# Side-chain replacements in a nanobody against a MurR/RpiR family regulator

The target was a MurR/RpiR family transcriptional regulator from Bacillaceae, and the binder was a 115-residue nanobody (VHH).

Target sequence: MLPMLQQIQVNYHALSAAEKRIADYVMSAPEELANIHIKDLAAKCSVSVATITRFCRKVGAANFVEFKMSVRDSIRTEEEGGELIAEMESIYKAIIGGSRELINQDDIVQAATLLENANRIEIYGIGSSGLSGQEMKFRLMRMGMRVDCHIDSHTMVMNASLLTAADVVLAISNSGHTVDIQEAVALAKENGATVILLTNHEHTPLSEMADLLLLSFSPKPFYARGFLNAQLSIVHVLDLISLVLAQNEERAEARRKTLHALSQLKKI

Starting design: QLQLVESGGGLVQAGGSMRLSCAASRNVANLQTGWHRQAPGKQRELVAKIFGKIIYYADSVKGRFTISRDNTKNTVYLQMNSLKVEDTAVYYCAAFEAKALQYYWGQGTQVTVSS

A model of the two together, with the target as the first chain:
């Protein structure tokens, strides 16, 4: 069973409106649950006690006491303030550890296999996910792969309209609700391209269109409190895919050739 | 240098079943493989494909057609059930080899569904 915070994140969009209010409170301040009574939580979330009980069972806890213990077990105790570096490292450890619980190694290997055997790789991402996609484009290019990255909805849709069955899309959307990407992904699927989605959530429009779903952990309490962007866990998954690709000798040789070409520029 | 040969096409009544086979001249386990079709006056369309563990079906055939692969025989199959007149087309086996950046096509087999 997934740790409780990961379970809530993954299933968030399958929750009712009332259940989402409970999830939002829990995810924003998980440490406050240790001493809260069910009636007080109900009041804070503007829901009934019965709703909290149903929410707990829906996310895999038999009752509210078990739910609180599971949330406690899912969080790390923050180091004492005044230790800025230690606090940041603790947040990074929590995000990476949480992502490890969501990561399926077979799916990482499968993603690498799909990318390896694509005619073209097209990366779609908006904002910070677009920046992560551009960095991944650079890595794949150095390994000799045919790749581009689109960070604008118009270029995504134009690109998707030209895709064929041999092409692969890597879509990056933490929310799974990025509207600009949804239309391009739908068109890519209509053209028979294979879609890999890297996201935080199941049960979203994008996750339902994906042929392969890669999950990562980026809960608001961690990066809102530490002012981290949501891309740490995304980059973690991209790094795992890159490591698998680099084990392929053809990819490793291409990387050596591109490094060699750059070293020759220094002699001009 | 990859040859694909389709077989199993022909005439069938609406509601019937038919199985297409695609024999490859070498191992295709690492390739994207699948079936396309072209109805008279229409553009060729992807029907189904296998890519690693991922199987894709066009919406028009989902639930009625099943693609499979036997790697020991280098053969890809398309089981077509509950056939409709609009399934009438030339069916092409296709494979894509990324290392060569090459699509390979069979010559096609006619499937005709009579009402």
């Amino acid at each position: 069973m997934l740790p409780m915070l990961q379970q809530i994140q993954v299933n968030y969009h399958a929750l009712s409106a009332a259940e989402k209010r409970i999830a939002d409170y829990v995810m924003s301040a998980p440490e406050e649950l240790a001493n809260i009574h069910i009636k007080d939580l109900a009041a804070k979330c503007s829901v009934s006690v019965a709703t909290i009980t149903r929410f707990c069972r829906k996310v895999g806890a038999a009752n509210f006491v078990e739910f609180k213990m599971s949330v406690r077990d899912s969080i790390r105790t923050e180091e004492e303030g005044g230790e800025l570096i230690a606090e940041m490292e603790s947040i990074y450890k929590a995000i990476i550890g949480g992502s490890r619980e969501l990561i399926n190694q077979d799916d990482i290997v499968q993603a690498a296999t799909l990318l390896e055997n694509a005619n073209r790789i097209e990366i779609y991402g908006i904002g910070s996910s677009g920046l992560s996609g551009q960095e991944m484009k650079f890595r794949l290019m150095r390994m000799g792969m045919r790749v581009d990255c689109h960070i604008d909805s118009h270029t995504m849709v134009m690109n998707a309209s030209l895709l064929t069955a041999a092409d692969v899309v890597l879509a990056i959307s933490n929310s799974g609700h990025t509207v600009d990407i949804q239309e391009a992904v739908a068109l890519a699927k209509e053209n028979g391209a294979t879609v890999i989605l890297l996201t935080n959530h199941e049960h979203t429009p994008l996750s339902e269109m994906a042929d392969l779903l890669l999950l990562s952990f980026s809960p608001k309490p961690f990066y809102a409190r530490g002012f981290l962007n949501a891309q740490l866990s995304i980059v973690h998954v991209l790094d795992l895919i890159s490591l698998v690709l680099a084990q392929n000798e053809e990819r490793a040789e291409a990387r050596r050739k591109t490094l060699h070409a750059l070293s020759q520029l220094k002699k001009i | 240098q990859l040859q694909l040969v389709e077989s199993g096409g022909g005439l069938v009544q609406a509601g019937g079943s038919m199985r297409l086979s695609c024999a490859a001249s070498r191992n295709v386990a690492n390739l994207q493989t699948g079936w396309h079709r072209q109805a008279p006056g229409k553009q060729r369309e992807l029907v189904a494909k296998i890519f690693g563990k991922i199987i894709y079906y066009a919406d028009s055939v989902k639930g009625r057609f099943t693609i499979s692969r036997d790697n020991t025989k280098n053969t890809v199959y398309l089981q077509m059930n509950s056939l409709k007149v609009e399934d009438t087309a030339v069916y092409y086996c296709a494979a894509f080899e990324a290392k060569a950046l090459q699509y390979y096509w069979g010559q096609g087999t006619q499937v005709t569904v009579s009402s």

All structures here were predicted, and every binding outcome was computed from them rather than measured. Residues are numbered sequentially along each chain, not by an antibody scheme.

The starting design sat across helices, strands and loops of the target. In CDR1, Q32 hydrogen-bonded to the backbone of target N117 and A166. In CDR2, F51 and I54 met target L114, K53 lay against target Q110, and K49 and Y56 hydrogen-bonded to the target backbone. In CDR3, F96 and Y103 gathered around target A166, while A98, K99 and L101 reached target N117, E250 and R146, respectively. Framework L46 rested on target A165 and G192.

Each design was made from the running best and compared with it, beginning with the starting design.

## 1. K99S

The predicted consequence of K99S was much worse binding. Binder K99 had formed a salt bridge with target E250, which a short, neutral serine cannot reproduce. Losing that charge pair may explain the result, although the variant could not be placed reliably on the target.

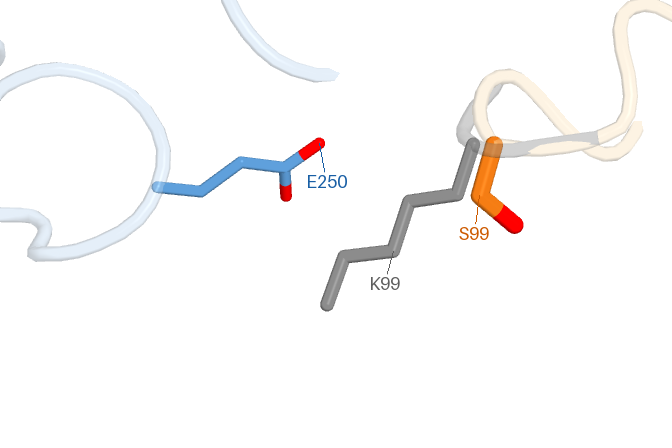
K99S beside target E250, with the old side chain in gray, the new one in orange and the target in blue. Here and below, any dashes link polar atoms that lie close in one sampled model; only those that persist from model to model count as bonds in the text.

## 2. Q32F/L101F/Y103D

With Q32F/L101F/Y103D installed, the nanobody was predicted to be a far inferior binder. Its Q32 and Y103 had both hydrogen-bonded to the backbone of target A166, and its L101 had leaned on target R146. Phenylalanine lacks glutamine's polar amide, and aspartate puts a charge where a ring had been. No dependable arrangement emerged, and the blame cannot be divided among the replacements.

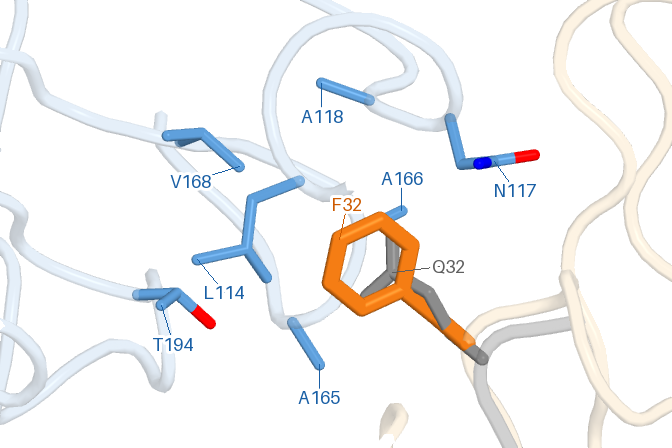
Q32F among target L114, N117, A166 and V168.

## 3. N30D/I54L/F96I

My read of the prediction for N30D/I54L/F96I was a large loss in affinity. In the binder, N30 had only grazed target N117, I54 had contacted target L114 and D211, and F96 had covered target N119 and A166. Removing the aromatic ring was one plausible cause, but the added charge or reshaped position 54 could also have mattered. The new contacts were too uncertain to interpret.

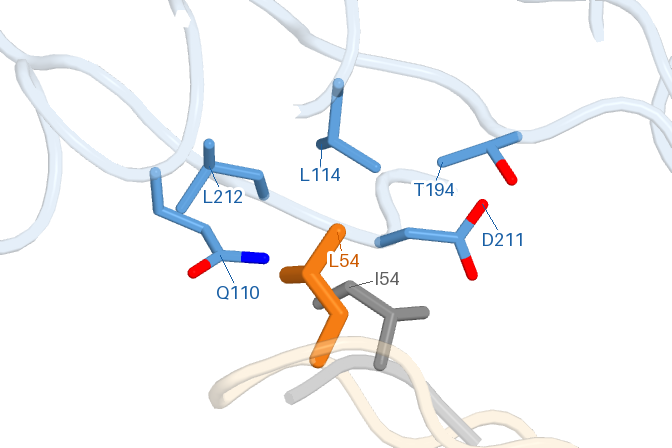
I54L near target Q110, L114, T194 and D211.

## 4. Q32P

The modelled complex bearing Q32P was likely much tighter than with the running best. Proline gave up glutamine's hydrogen bonds to the backbone of target N117 and A166, yet stayed against A166. Meanwhile, binder N30 settled onto target T113 and gained a backbone hydrogen bond with target N117, and binder I54 reached target T194.

Proline restricts backbone motion, so it may have held CDR1 in a shape that suited the target helix. A replacement can thus give up hydrogen bonds locally and still improve the modelled interface. This design became the running best.

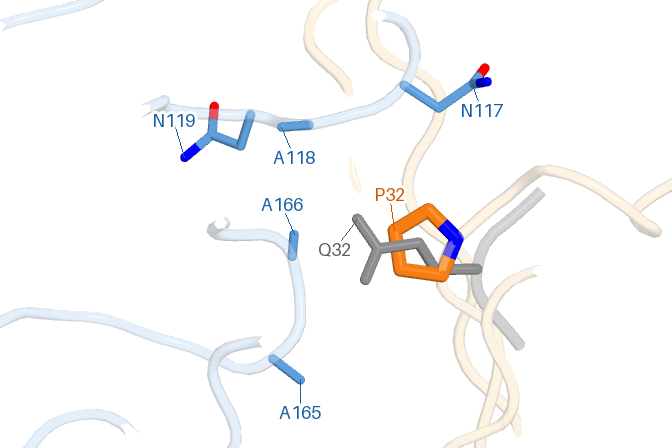
Q32P with target N117, A165 and A166.

## 5. A98G

For A98G, computed binding worsened. The alanine's methyl group had rested on target N117, whereas glycine only brushed target N117 and A118. Even this small side chain seemed to fill useful space, and glycine may also have loosened CDR3. Alanine was kept.

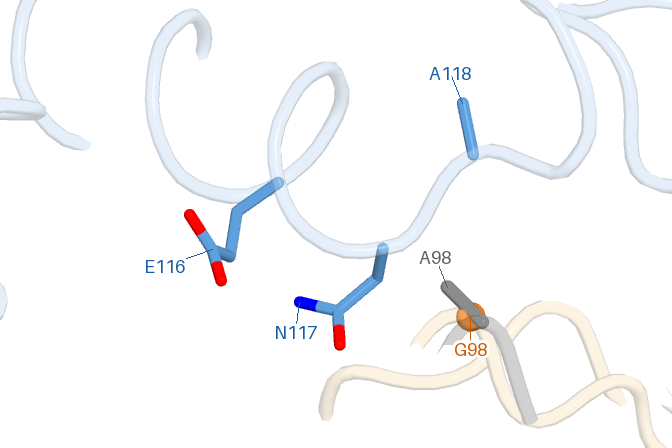
A98G next to target E116, N117 and A118.

## 6. F96T

Carrying F96T, the nanobody was expected to be a much poorer binder. The phenyl ring had lain across target loop residues N119 and A166, and with threonine there was no credible placement of the binder. Because this replacement came alone, it showed that position 96 itself mattered, probably because a small, polar side chain could not cover the same surface.

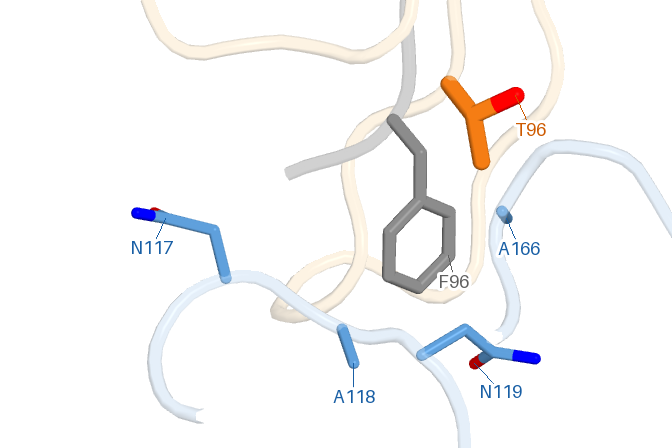
F96T facing target N117, A118, N119 and A166.

## 7. P32G

P32G read as a large loss in predicted affinity. Proline had touched target A166, while the glycine variant's position on the target was unresolved. Glycine removes the contacting ring and frees the backbone, so the result fitted the idea that CDR1 benefited from restraint, without proving it.

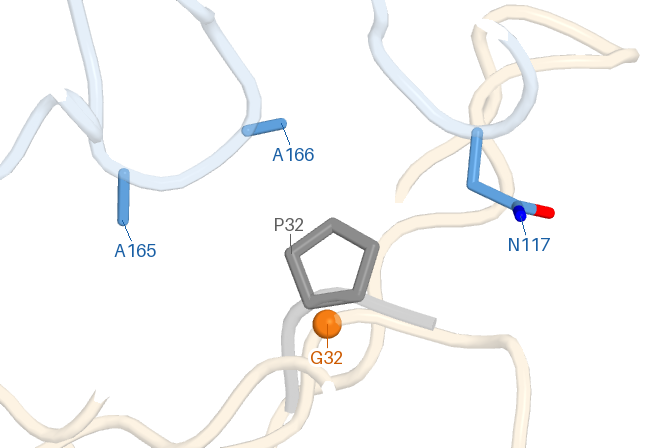
P32G laid onto the earlier design's pose, with target N117, A165 and A166.

## 8. F96L

The complex with F96L was modelled as far looser than with the running best. Leucine is hydrophobic, but it yielded no trustworthy structure to compare with phenylalanine's contacts at target N119 and A166. Taken with the threonine result, this suggested that the site needed the ring's breadth or flatness as well as its nonpolar character.

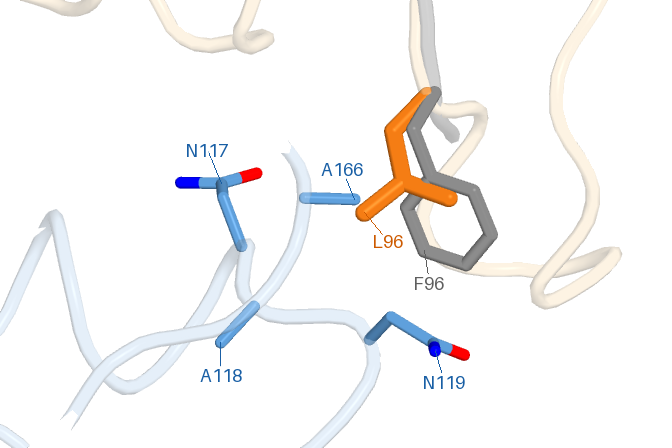
F96L overlaid on the earlier design's pose, near target N119 and A166.

## 9. N30S/Y56D/F96L

Under N30S/Y56D/F96L, predicted binding worsened sharply. Binder N30 had engaged target T113 and N117, and binder Y56 had lain on target G192; what replaced those contacts could not be established. F96L had been very costly alone, so this design said little about the other replacements, except that they did not rescue it.

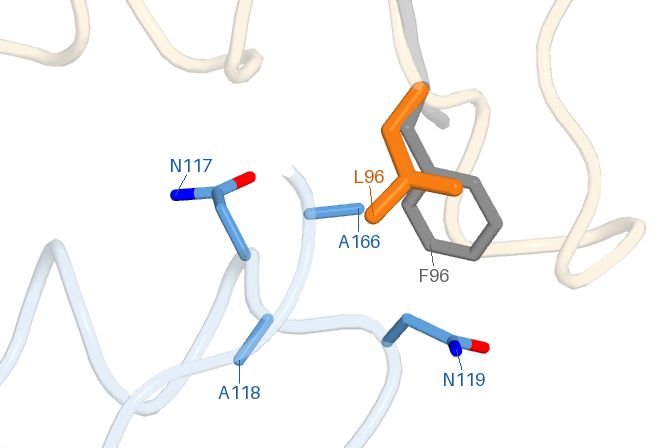
F96L from this variant, set on the earlier design's pose beside target N119 and A166.

## 10. F96L/L101I/Y103L

With F96L/L101I/Y103L in place, the binder was computed to be far inferior. It lost the aromatic rings beside target A166, including the tyrosine that had hydrogen-bonded there, and changed the branching of the side chain on target R146. Its docking was uncertain, and F96L again could have accounted for the loss by itself.

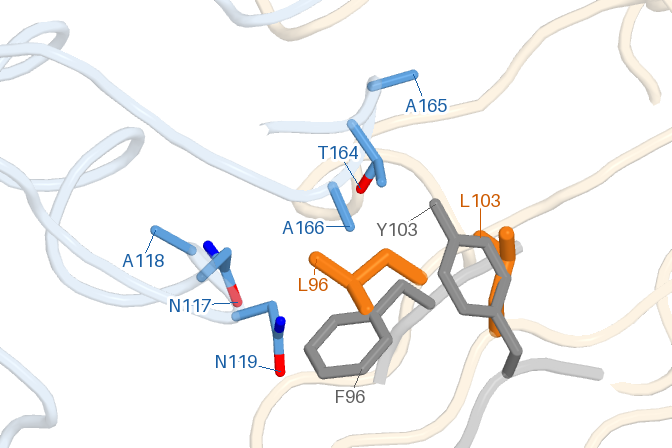
F96L/Y103L around target N119, A165 and A166.

## 11. F51M

My reading of F51M was a steep drop in modelled affinity. Binder F51 had spanned target L114 and N117 in a helix and target V168 in a strand. Methionine kept the helix contacts but missed V168. Binder I54 also lost its packing against target T194, as did binder K99 against target E250. A flexible chain apparently supported the interface less well than a rigid ring.

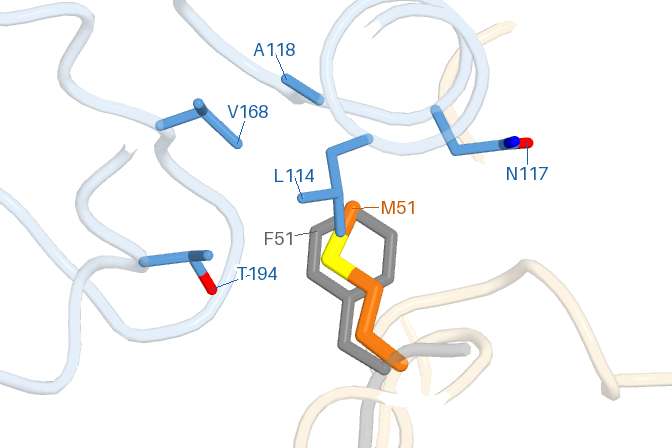
F51M amid target L114, N117, V168 and T194.

## 12. Y56Q

The target and the binder bearing Y56Q were predicted to form a much looser complex. Tyrosine had rested on target G192, and the glutamine variant had no well-defined binding position. Glycine leaves the backbone exposed, offering a flat surface that may suit a ring better than a flexible amide. The running best still carried Q32P alone.

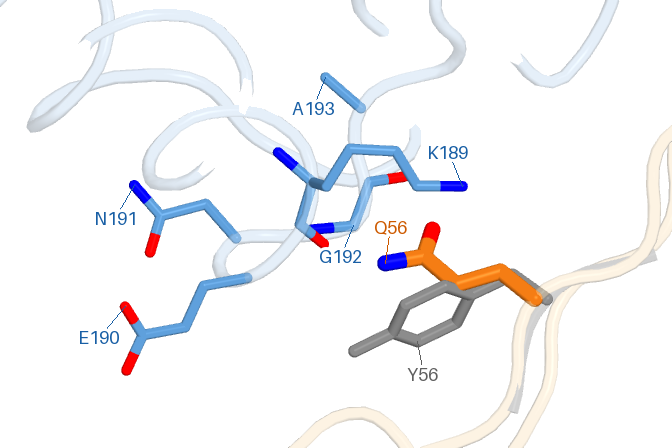
Y56Q superimposed on the earlier design's pose, by target K189, N191 and G192.

## 13. K53R/Y56H/Y103W

The computed consequence of K53R/Y56H/Y103W was improved binding. Where binder K53 had leaned on target Q110, arginine formed a salt bridge with target D107. Histidine kept a ring against target G192. Tryptophan gave up tyrosine's hydrogen bond to the backbone of target A166 but spread over both A165 and A166.

The new charge pair and the broader ring were both plausible contributors, though no design separated their effects. All three replacements joined Q32P in the running best.

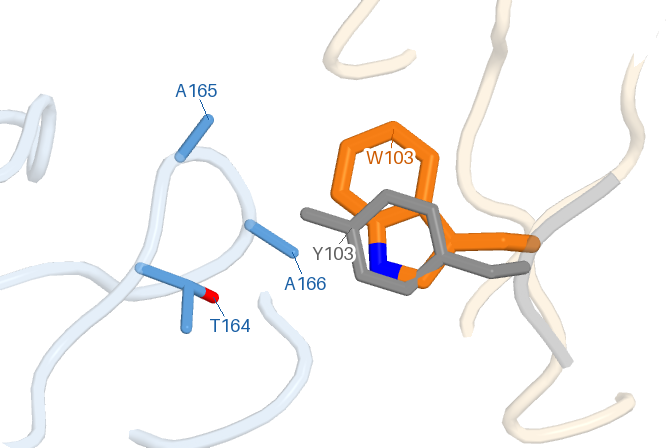
Y103W alongside target T164, A165 and A166.

## 14. F96Q/A98L/K99I

Given F96Q/A98L/K99I, the nanobody was expected to bind far more weakly. These replacements removed the ring on target N119 and A166, enlarged the small residue against target N117, and removed the charge paired with target E250. Any of these might have hurt, and the predicted arrangement was too doubtful to distinguish them.

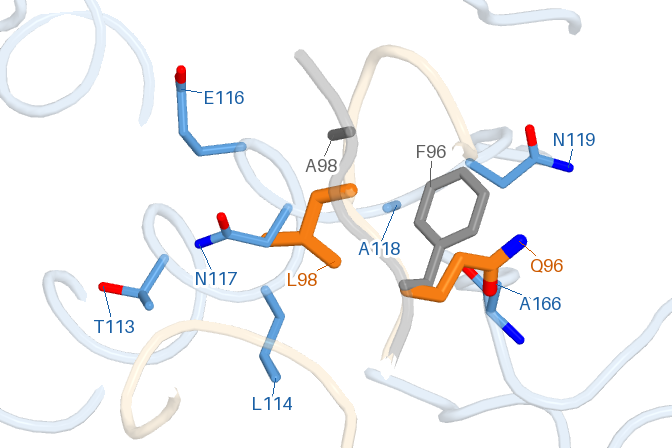
F96Q/A98L laid onto the earlier design's pose, with target N117, N119 and A166.

## 15. F51I

I read F51I as a loss in predicted affinity. Isoleucine held on to target L114 but lost phenylalanine's contacts with target N117 and V168, presumably for lack of reach. Binder L46 gained contact with target G192, and binder I54 with target Q110, without making up the difference.

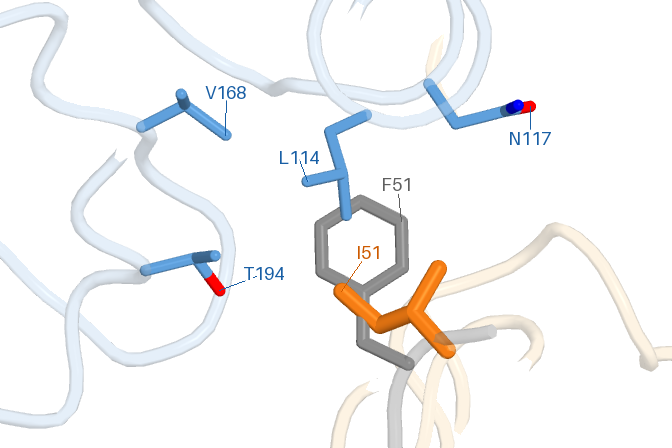
F51I with target L114, N117, V168 and T194.

## 16. F51L

The modelled complex carrying F51L was likely far looser than with the running best. Like isoleucine, leucine retained only target L114 and brought the same gains at binder L46 and I54. In addition, binder N30 came away from target T113, and binder P32 from target A166. That disturbance of CDR1 may explain the larger loss. Every alternative tried at position 51 missed target V168, and phenylalanine stayed.

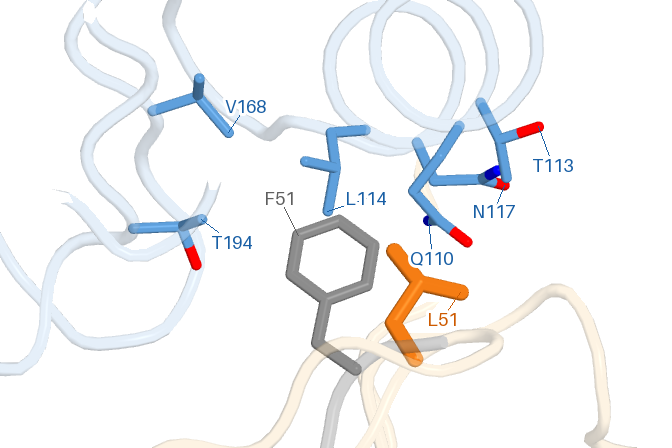
F51L near target T113, L114, N117 and V168.

## 17. L101R

With L101R, predicted binding improved. Leucine had lain against target R146, and arginine kept that contact while bringing a positive charge close to it. Like charges ordinarily repel, so the contacts did not explain the gain. Arginines can stack their flat guanidinium groups, but that remained conjecture here. The replacement was carried forward.

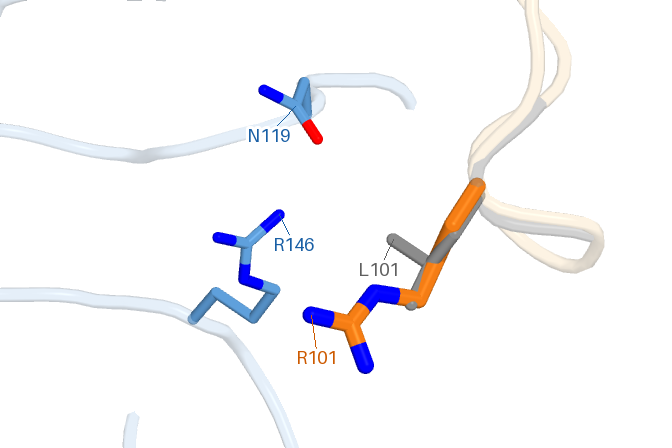
L101R beside target N119 and R146.

## The final design and what the target wants

The overall best design carried Q32P/K53R/Y56H/L101R/Y103W. It was predicted to bind far better than the starting design, and its interface was modelled with confidence.

Final design: QLQLVESGGGLVQAGGSMRLSCAASRNVANLPTGWHRQAPGKQRELVAKIFGRIIHYADSVKGRFTISRDNTKNTVYLQMNSLKVEDTAVYYCAAFEAKARQWYWGQGTQVTVSS

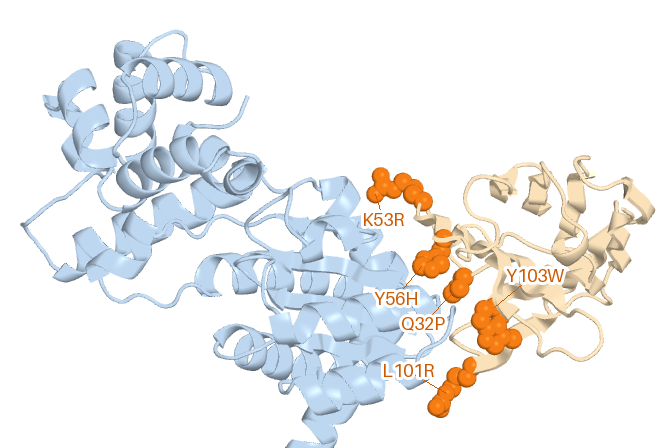
The whole final complex, with the target in pale blue, the binder in pale orange and side chains that differ from the start as orange spheres.

The predictions favor phenylalanine at two binder positions: 51, spanning target L114, N117 and V168, and 96, covering target N119 and A166. They favor proline at 32 over glutamine or glycine, alanine at 98 over glycine, and a ring at 56, either tyrosine or histidine, against target G192. Binder K49 kept its hydrogen bonds to target A165, G192 and T194, but was never varied.

They also favor lysine at binder position 99, opposite target E250, and arginine at 101 despite the nearby target R146. Arginine at 53, reaching target D107, and tryptophan at 103, over target A165 and A166, are supported only as a set with histidine at 56.

The changes to avoid, on these predictions, are putting glycine at 32 or 98, trading the lysine at 99 for a short neutral residue, and replacing the rings at 51, 56 or 96 with nonaromatic side chains. At 51 and 96, even hydrophobic substitutes fell short.